The binder covers a patch of a bacterial plasmid stabilization system protein made up of several β-strands and the loops and helical turns beside them. This surface mixes hydrophobic side chains with acidic and basic ones, and the binder is an antibody Fv. Both the structures and the changes in binding come from computer modelling, and none has been measured.

Target sequence: MKLNFMYEIRFSGAKAKKDFKNLLKKCNSNVKRRLEDRLKKSPYLSANYSDQLSKIEKKQAYFCYPLSGSNRILYIVIEEAKTVMIFFSGNDDAEQRFLKFHGKKKVNL

Starting Fv: VH: QVQLVQSGAEVKKPGSSVKVSCKASGYNFLYFEMHWVRQAPGQGLEWIGYIFIGDGETEYNQKFKDKATITADESTNTAYMELSSLRSEDTAVYYCARRGRGFAYWGQGTLVTVSS VL: DIQMTQSPSTLSASVGDRVTITCSASSSSDDFHWYQQKPGKAPKLLIYTTSNLQSGVPARFSGSGSGTEFTLTISSLQPDDFATYYCHQRYDNLSTFGQGTKVEVK

This is the structural model for those sequences.
Amino acid sequence: MKLNFMYEIRFSGAKAKKDFKNLLKKCNSNVKRRLEDRLKKSPYLSANYSDQLSKIEKKQAYFCYPLSGSNRILYIVIEEAKTVMIFFSGNDDAEQRFLKFHGKKKVNL
Amino acid sequence: QVQLVQSGAEVKKPGSSVKVSCKASGYNFLYFEMHWVRQAPGQGLEWIGYIFIGDGETEYNQKFKDKATITADESTNTAYMELSSLRSEDTAVYYCARRGRGFAYWGQGTLVTVSS
Amino acid sequence: DIQMTQSPSTLSASVGDRVTITCSASSSSDDFHWYQQKPGKAPKLLIYTTSNLQSGVPARFSGSGSGTEFTLTISSLQPDDFATYYCHQRYDNLSTFGQGTKVEVK
């Protein structure tokens, strides 16, 4: 790789940051390395995420990086700032609660 | 269109403090870092630090860690920089700038003059 | 802390000259940018991420380099180009500006 420039990893808030750090504690070093490489070097290669958030935040592409135990990391790429912003880390149950809460807030905008 | 509008010029005495504001419009304030840069009369640009508004993370040039405090208010789309224990050497124009691909958007600058 | 050496400090040139300004950094990062500044005004971004021309900037400006060594070139200096130029590198969330290069009339 010729570039020494990578995406910065940021969070949508203190909870998103804490949840991500807690999830990483459960990951072995190979999983952490692959995740870091994806987010910092090739964030667009992750799977596109649910249309539900697309309906809430118009014309925003959402990405999902899956992990074991039904865990996943959800993020957006702010290309103008060369930034990956993680807005959710957790399992299926936590994700459903997040989507329900997040959708209500976005609709009231 | 992105706009950054800073508070007006200040004249301060040594030992006092000043809080400079930078009101942002035309973009999602939570998605970008806001940086502060100073320029003393006849001198070059000097990076002070930034805040990422989304999670509140700050980083500072080591020179300014005991001098500057960078904050933001999401409800008013305004970033702030407070300078403490002012000295005559702190006389400068202070700019806010939004990070994107480089610093494409700058405030108009705020002159802070420190004199007895 | 990023250590940055920009050279030359002052450059005397004539309209039509090819002007080259260099920056050398202690840290390796292509998150590297060039700015033009005229007296009493905020800096203006010219080149972002080493070699990308900012919108509205004339094509006579170009940037090159990688890692620790970077160059700004003005292919044919115009009257509007007499100004001070700054390089800027970001590494590990820290930023540093070069000392500046004043391009003045010969």

Numbering is sequential along each chain and follows no antibody scheme. Binder residues are marked HC (heavy chain) or LC (light chain), and unmarked residues belong to the target. Each design is compared with the parent, the best design up to that point, which is initially the starting Fv.

Design 1 carries HC p.Tyr31Arg in CDR-H1, where the tyrosine lies against Ile76, Ile78 and Met85 and hydrogen-bonds to the target's Glu57. The substitution is predicted to be harmful. No reliable binding mode emerges, perhaps because a charged side chain suits this hydrophobic patch poorly.

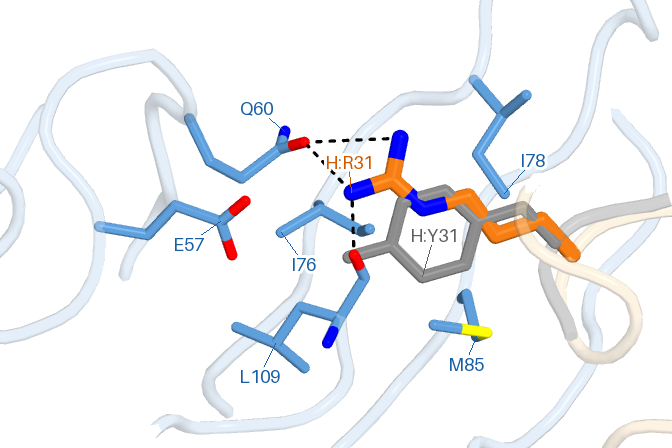
HC p.Tyr31Arg near Ile76, Ile78 and Met85, with the old side chain gray, the new one orange and target residues blue. Throughout, dashed lines are the polar contacts of just the one model drawn; a bond that most other predictions lack is treated as absent in the text.

Design 2 combines HC p.Tyr31Gln, p.Phe32Leu, p.Arg101Val and p.Tyr105Pro. Beside HC Tyr31, HC Phe32 contacts Ile78, Glu80 and Ala81. In CDR-H3, HC Arg101 rests on Glu79 and forms a backbone hydrogen bond with Glu80, which HC Tyr105 grazes. The set is predicted to be harmless but brings no gain. HC Gln31 keeps Ile78 and Met85, HC Leu32 keeps only Glu80, and HC Val101 retains the backbone bond and reaches Ala81. A new salt bridge from HC Arg99 to Glu8 may offset the thinner packing.

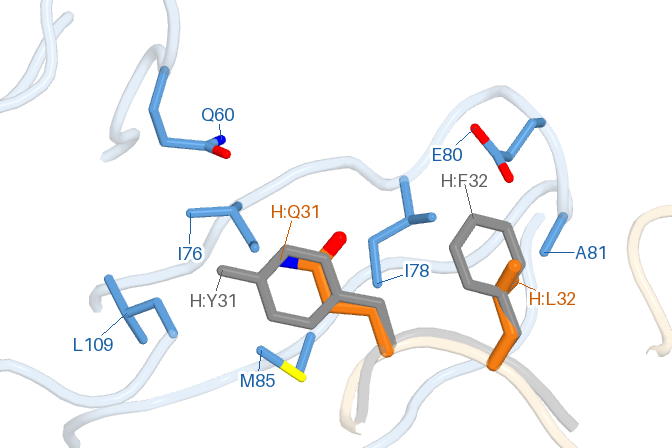
HC p.Tyr31Gln and p.Phe32Leu near Ile78, Glu80 and Met85.

Design 3 joins HC p.Tyr31Val and p.Glu57Ile with LC p.Ser28Asn. HC Tyr31 covers the hydrophobic patch, HC Glu57 in CDR-H2 pairs with Lys17, and LC Ser28 has no stable contact. Predicted affinity is much lower, and the complex is uncertain. Shortening the tyrosine and removing the charge pair could both contribute.

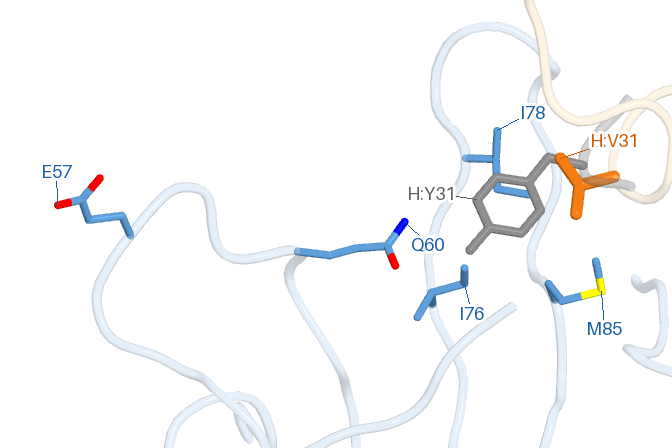
HC p.Tyr31Val near Ile76, Ile78 and Met85.

Design 4 introduces HC p.Arg98Asn, p.Gly100Lys and p.Arg101Leu with LC p.Asp31Trp. HC Arg98 forms a salt bridge with Glu80, HC Gly100 brushes Glu80 and Ala81, HC Arg101 meets Glu79 and Glu80, and LC Asp31 contacts Phe5. The combination is predicted to be very harmful. The model cannot place the Fv reliably, possibly because the salt bridge is removed or lysine crowds the glycine's position.

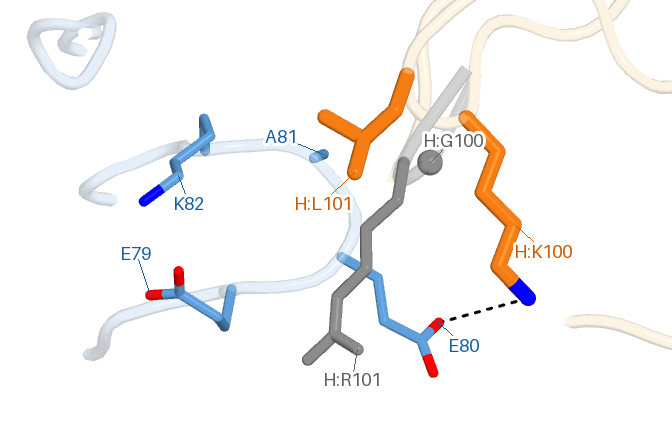
HC p.Arg101Leu and p.Gly100Lys beside Glu79, Glu80, Ala81 and Lys82.

In design 5, HC p.Arg99Lys and p.Gly100Arg accompany LC p.Asp30Ile. HC Arg99 hydrogen-bonds to the Ala81 backbone, HC Gly100 lies close by, and LC Asp30 skims Lys2, Asn4 and Phe5. Predicted affinity is far lower, with no dependable pose. A long cation again replaces HC Gly100, which suggests limited room there without isolating the cause.

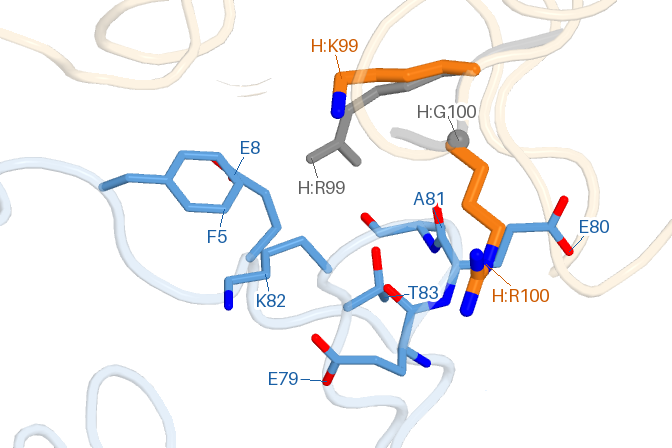
HC p.Arg99Lys and p.Gly100Arg, overlaid on the parent's pose, near Glu8, Glu80 and Ala81.

Design 6 alters CDR-L1 with LC p.Ser29Tyr, p.Asp30Phe and p.Asp31Gly. The serine has no steady partner, while the aspartates lie along the target's N-terminal segment around Phe5. Predicted affinity is essentially unchanged. LC Phe30 settles against Asn4, its neighbours only graze that residue, and HC Glu57 loses its bridge to Lys17. This edge of the interface appears tolerant.

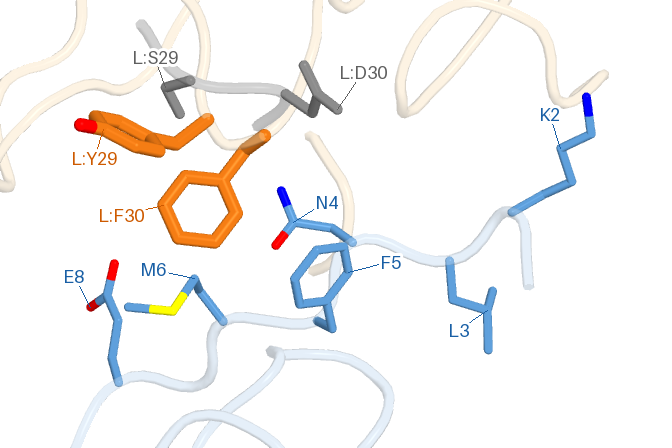
LC p.Asp30Phe and p.Ser29Tyr beside Asn4 and Phe5.

Design 7 carries HC p.Phe52Ser, p.Gly54Phe, p.Arg98Lys and p.Gly100Arg. In CDR-H2, HC Phe52 lies against Arg10 and Met85, and HC Gly54 lightly touches Phe11, Ser12 and Gly13. HC Arg98 and HC Gly100 face Glu80. These substitutions are predicted to be strongly harmful, and no credible complex results. Lost aromatic packing and bulk at the glycine positions are both plausible causes.

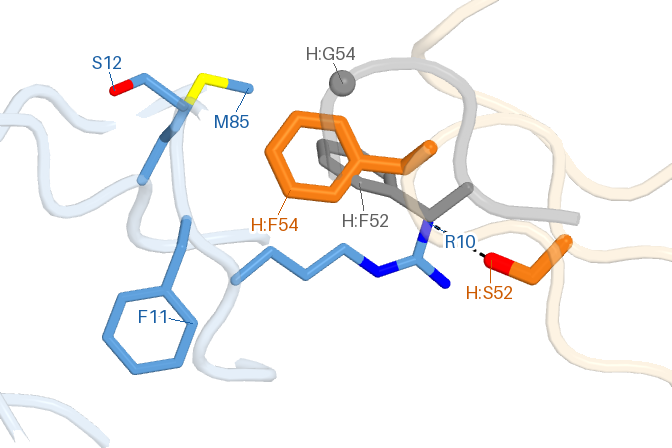
HC p.Gly54Phe and p.Phe52Ser near Arg10, Ser12 and Met85.

Design 8 makes HC p.Phe52Arg and p.Glu57Trp with LC p.Asp30Tyr, replacing residues that respectively contact Arg10 and Met85, pair with Lys17, and skim the N-terminal segment. Predicted affinity is much lower, and the binding mode is unresolved. Adding a cation and removing an acid probably disfavors a surface bearing Arg10 and Lys17.

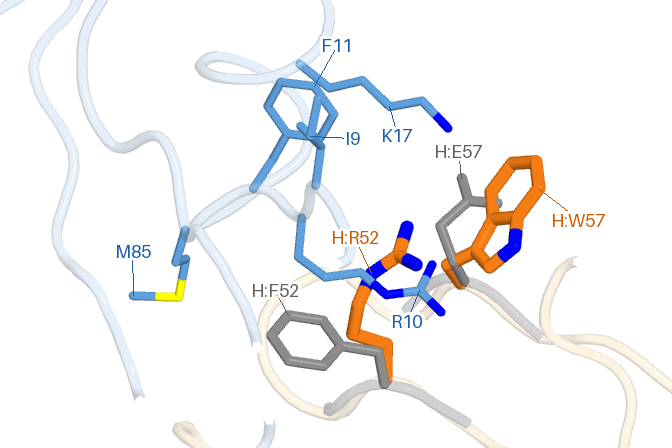
HC p.Phe52Arg and p.Glu57Trp, overlaid on the parent's pose, near Arg10, Lys17 and Met85.

Design 9 combines HC p.Tyr31Asp, p.Gly54Phe, p.Arg99Ile and p.Arg101Val. The original residues meet the hydrophobic patch, the segment around Ser12, the Ala81 backbone, and Glu79 and Glu80, respectively. The set is predicted to be very harmful, leaving no trustworthy pose. Charge on the hydrophobic patch is one suspect, along with crowding near Ser12 and a lost hydrogen-bond donor at Ala81.

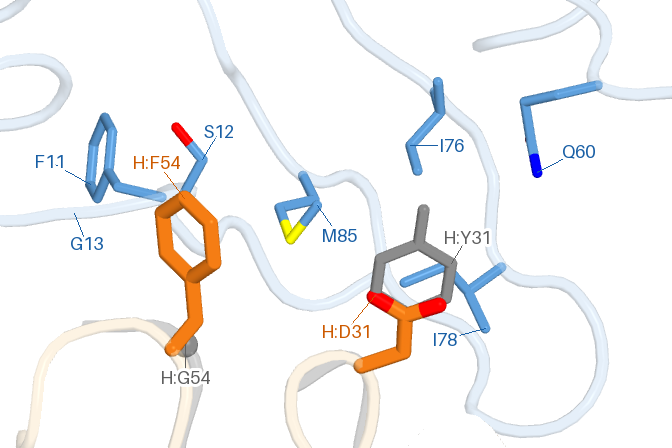
HC p.Tyr31Asp and p.Gly54Phe, overlaid on the parent's pose, near Ile78, Met85 and Ser12.

Design 10 carries only HC p.Arg101Gln, at the residue that rests on Glu79 and bonds to the Glu80 backbone. Predicted affinity is much higher, and this design becomes the parent. HC Gln101 keeps the backbone bond and now lies against Lys82. A neutral polar side chain probably suits that lysine better than another cation does. Valine, also neutral, gave no gain in design 2, although other substitutions accompanied it.

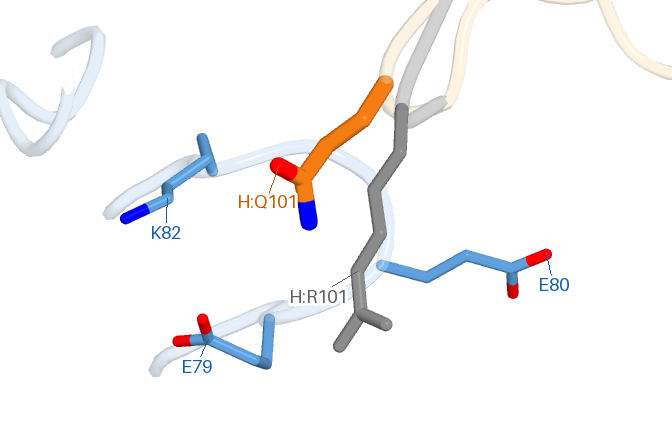
HC p.Arg101Gln beside Glu79, Glu80 and Lys82.

Design 11 adds HC p.Gly54Ala and p.Arg99Lys with LC p.Asp30Tyr and p.Asp31Tyr. In this parent, HC Gly54 skims the segment around Ser12, HC Arg99 hydrogen-bonds to Thr83 and the Ala81 backbone, LC Asp30 contacts Asn4, and LC Asp31 has no stable partner. The group is predicted to be helpful and is carried forward. HC Ala54 sits against Ser12, HC Lys99 keeps Ala81 and pairs with Glu8, LC Tyr30 stays on Asn4, and LC Tyr31 brushes Met6, Tyr7 and Glu8. These gains apparently outweigh the lost bonds to Thr83 and from HC Asp55 to the Phe11 backbone, as well as a close approach of HC Glu33 to Glu8. No single substitution can be credited.

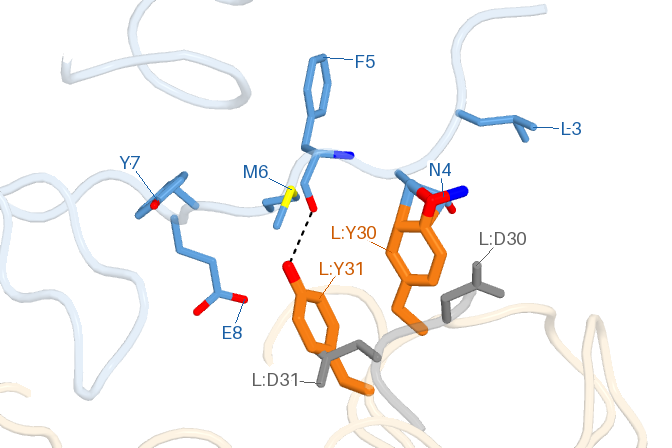
LC p.Asp30Tyr and p.Asp31Tyr along Asn4, Phe5, Met6 and Tyr7.

Design 12 introduces HC p.Glu33Pro, p.Phe52Val and p.Ala54Pro. HC Glu33 forms a salt bridge with Arg10, HC Phe52 contacts Arg10 and Met85, and HC Ala54 meets Ser12. Predicted affinity is far lower, and no convincing complex forms. The substitutions probably strip Arg10 of partners, and the prolines may distort the backbone.

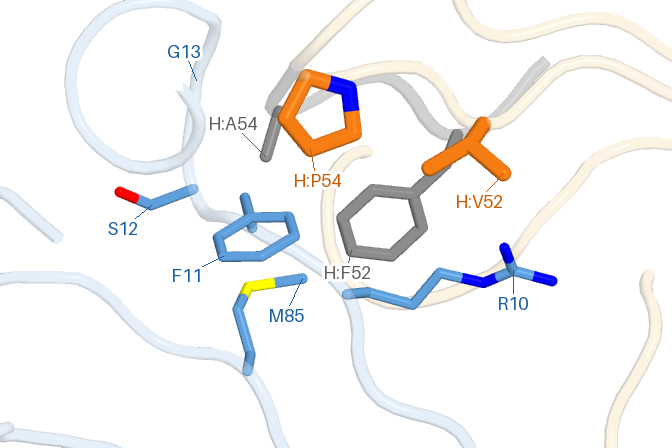
HC p.Ala54Pro and p.Phe52Val near Arg10, Ser12 and Met85.

Design 13 shortens the acid paired with Lys17 through HC p.Glu57Asp. The substitution is predicted to be harmless but no improvement, so the parent stands. HC Asp57 pairs with Arg10 instead, apparently an even exchange of salt bridges.

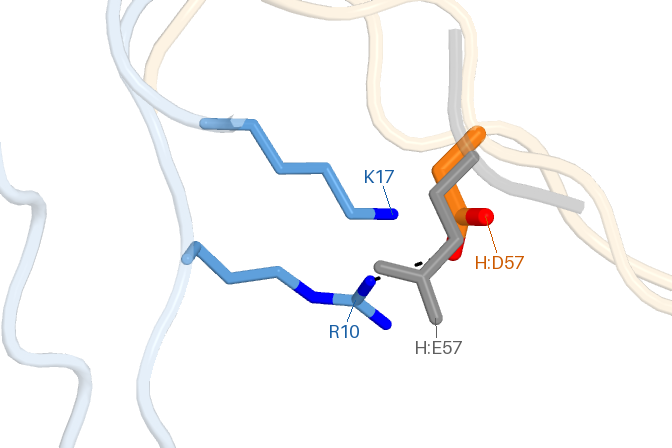
HC p.Glu57Asp with Arg10 and Lys17.

Design 14 carries HC p.Ala54Ser, p.Lys99Arg and p.Tyr105Arg. The alanine contacts Ser12, the lysine engages Glu8 and the Ala81 backbone, and the tyrosine grazes Glu80. Together they are predicted to be harmful. HC Ser54 adds a hydrogen bond to the Ser12 backbone, HC Arg99 keeps the lysine's partners, and HC Arg105 has no lasting contact. These contacts do not explain the decline.

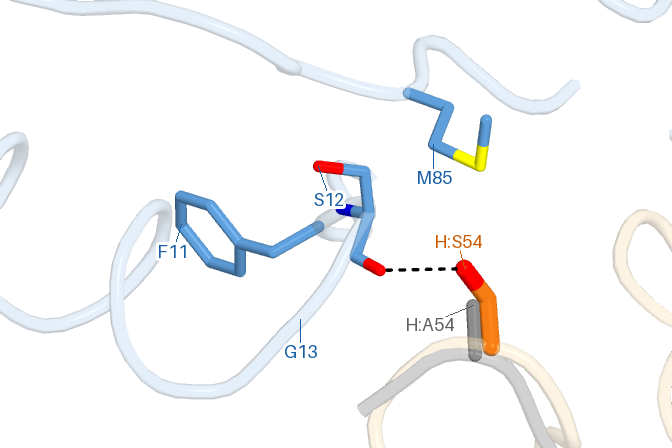
HC p.Ala54Ser near Phe11, Ser12 and Gly13.

Design 15 makes HC p.Asp55Leu, at a residue lying against Phe11 and Gly13. Predicted affinity is much lower. The leucine keeps only Gly13. HC Tyr50 loses its hydrogen bond to Arg10, HC Ala54 leaves Ser12, and HC Lys99 releases the Ala81 backbone, although HC Gln101 gains a bond to the Glu79 backbone. The small acid may help seat CDR-H2 against this basic part of the target.

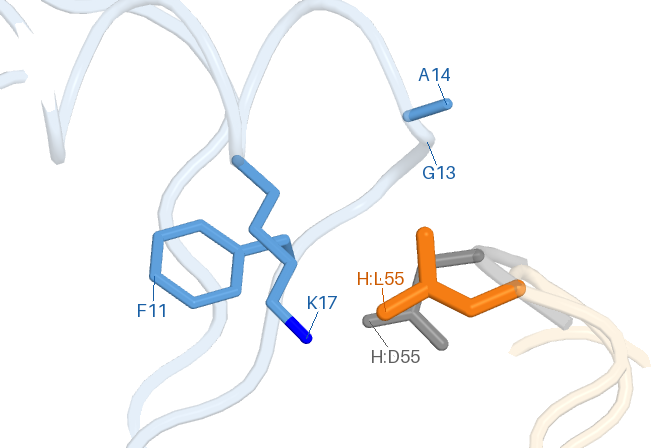
HC p.Asp55Leu near Phe11, Gly13 and Lys17.

Design 16 combines HC p.Ile53Pro and p.Glu57Asp with LC p.Asp92Asn. Of the replaced residues, only HC Glu57 has a steady partner, Lys17. The combination is predicted to be helpful and becomes the parent. HC Asp57 now bridges both Arg10 and Lys17, and HC Tyr31 gains a hydrogen bond to Gln60. Because the aspartate alone made no difference, the other substitutions probably contribute despite having no stable target contact, perhaps through loop shape or charge.

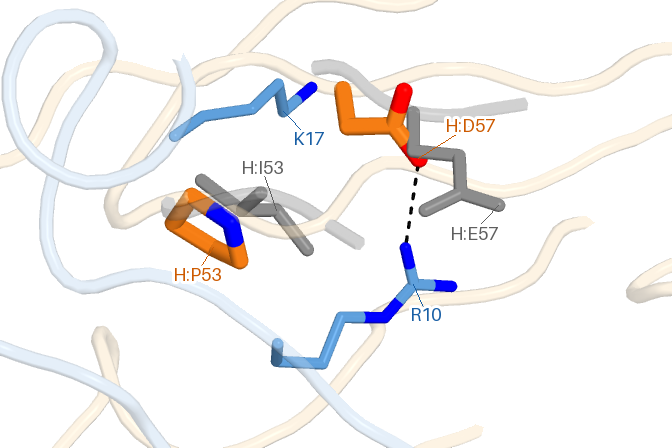
HC p.Glu57Asp and p.Ile53Pro with Arg10 and Lys17.

Design 17 carries HC p.Phe52Asn with LC p.Asn93Tyr and p.Leu94Arg. HC Phe52 lies against Arg10 and Met85, while in CDR-L3 LC Asn93 brushes Glu8 and Arg10 and LC Leu94 has no steady contact. Predicted affinity is lower. HC Asn52 only grazes Arg10 and Phe11, and LC Arg94 finds no partner. New packing of LC Tyr93 against Glu8 and Arg10 seemingly fails to make up for the lost phenyl ring.

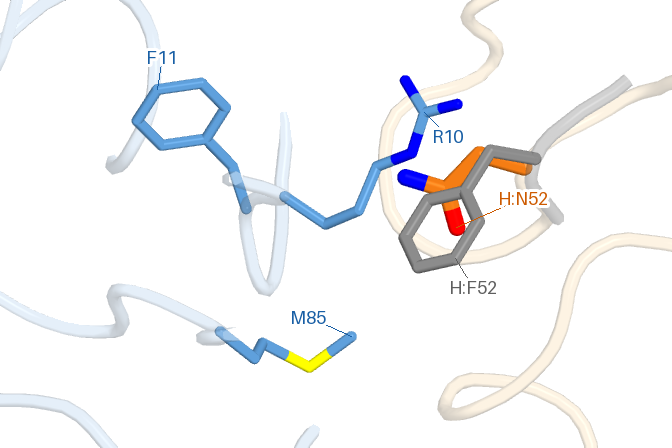
HC p.Phe52Asn near Arg10, Phe11 and Met85.

Design 18 introduces HC p.Glu33Asp, p.Phe52Gln and p.Gln101Lys with LC p.Tyr30Leu. HC Glu33 and HC Phe52 hold Arg10, the latter also touching Met85. HC Gln101 engages Glu80 and Lys82, and LC Tyr30 now rests on Phe5. The set is predicted to be harmful. HC Asp33 keeps its salt bridge and LC Leu30 shifts to Met6, but HC Gln52 loses Met85 and HC Lys101 loses the Glu80 backbone bond. HC Tyr50 and HC Asp57 also give up their bonds to Arg10, and HC Phe32 leaves Ile78. Weaker packing and a cation beside Lys82 may both be responsible.

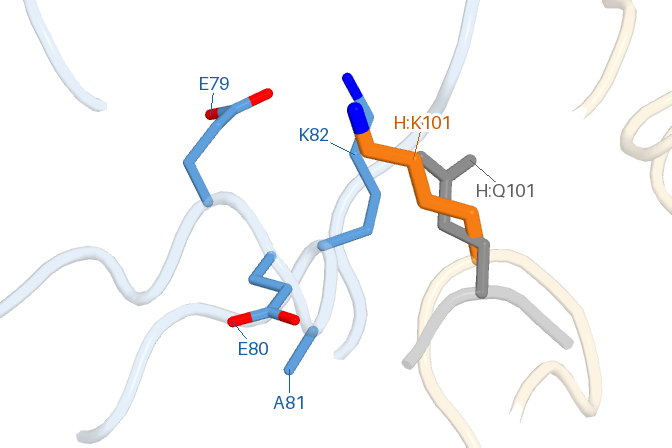
HC p.Gln101Lys beside Glu79, Glu80 and Lys82.

Design 16 is the best overall, with a confidently modelled interface and a predicted affinity much higher than that of the starting Fv. It carries HC p.Ile53Pro, p.Gly54Ala, p.Glu57Asp, p.Arg99Lys and p.Arg101Gln, together with LC p.Asp30Tyr, p.Asp31Tyr and p.Asp92Asn.

Final Fv: VH: QVQLVQSGAEVKKPGSSVKVSCKASGYNFLYFEMHWVRQAPGQGLEWIGYIFPADGDTEYNQKFKDKATITADESTNTAYMELSSLRSEDTAVYYCARKGQGFAYWGQGTLVTVSS VL: DIQMTQSPSTLSASVGDRVTITCSASSSSYYFHWYQQKPGKAPKLLIYTTSNLQSGVPARFSGSGSGTEFTLTISSLQPDDFATYYCHQRYNNLSTFGQGTKVEVK

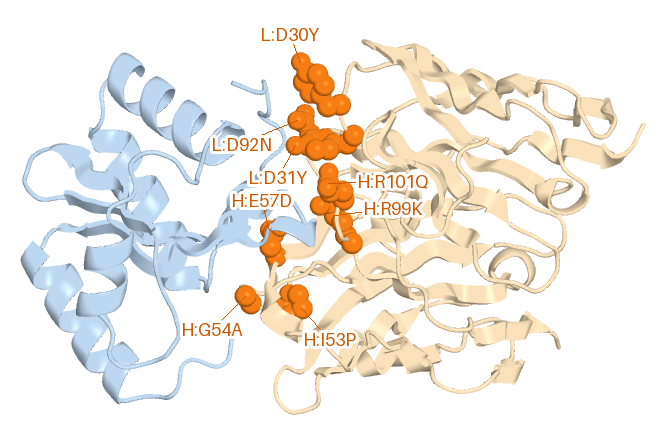
The final complex, with the target pale blue, the binder pale orange and side chains that differ from the start as orange spheres.

The predictions favor a binder that covers Ile76, Ile78 and Met85 with aromatic rings, here HC Tyr31, HC Phe32 and HC Phe52, and surrounds Arg10 and Lys17 with acids at HC 33 and HC 57 and a hydrogen bond from HC Tyr50. They favor a small residue at HC 54 against Ser12 and aspartate at HC 55 beside Gly13. In the best model, HC Arg98 pairs with Glu80, LC Arg90 pairs with Glu8, HC Lys99 bonds to the Ala81 backbone, and LC Tyr30 and LC Tyr31 meet Phe5 and the Met6 backbone along a more tolerant edge. The clearest isolated gain is neutral, polar glutamine at HC 101 beside Lys82. The predictions disfavor charge at HC 31, leucine at HC 55 and a cation at HC 101. They also disfavor losing HC Phe52 or placing large side chains at HC 54 and HC 100, although those changes appear only in combination with others.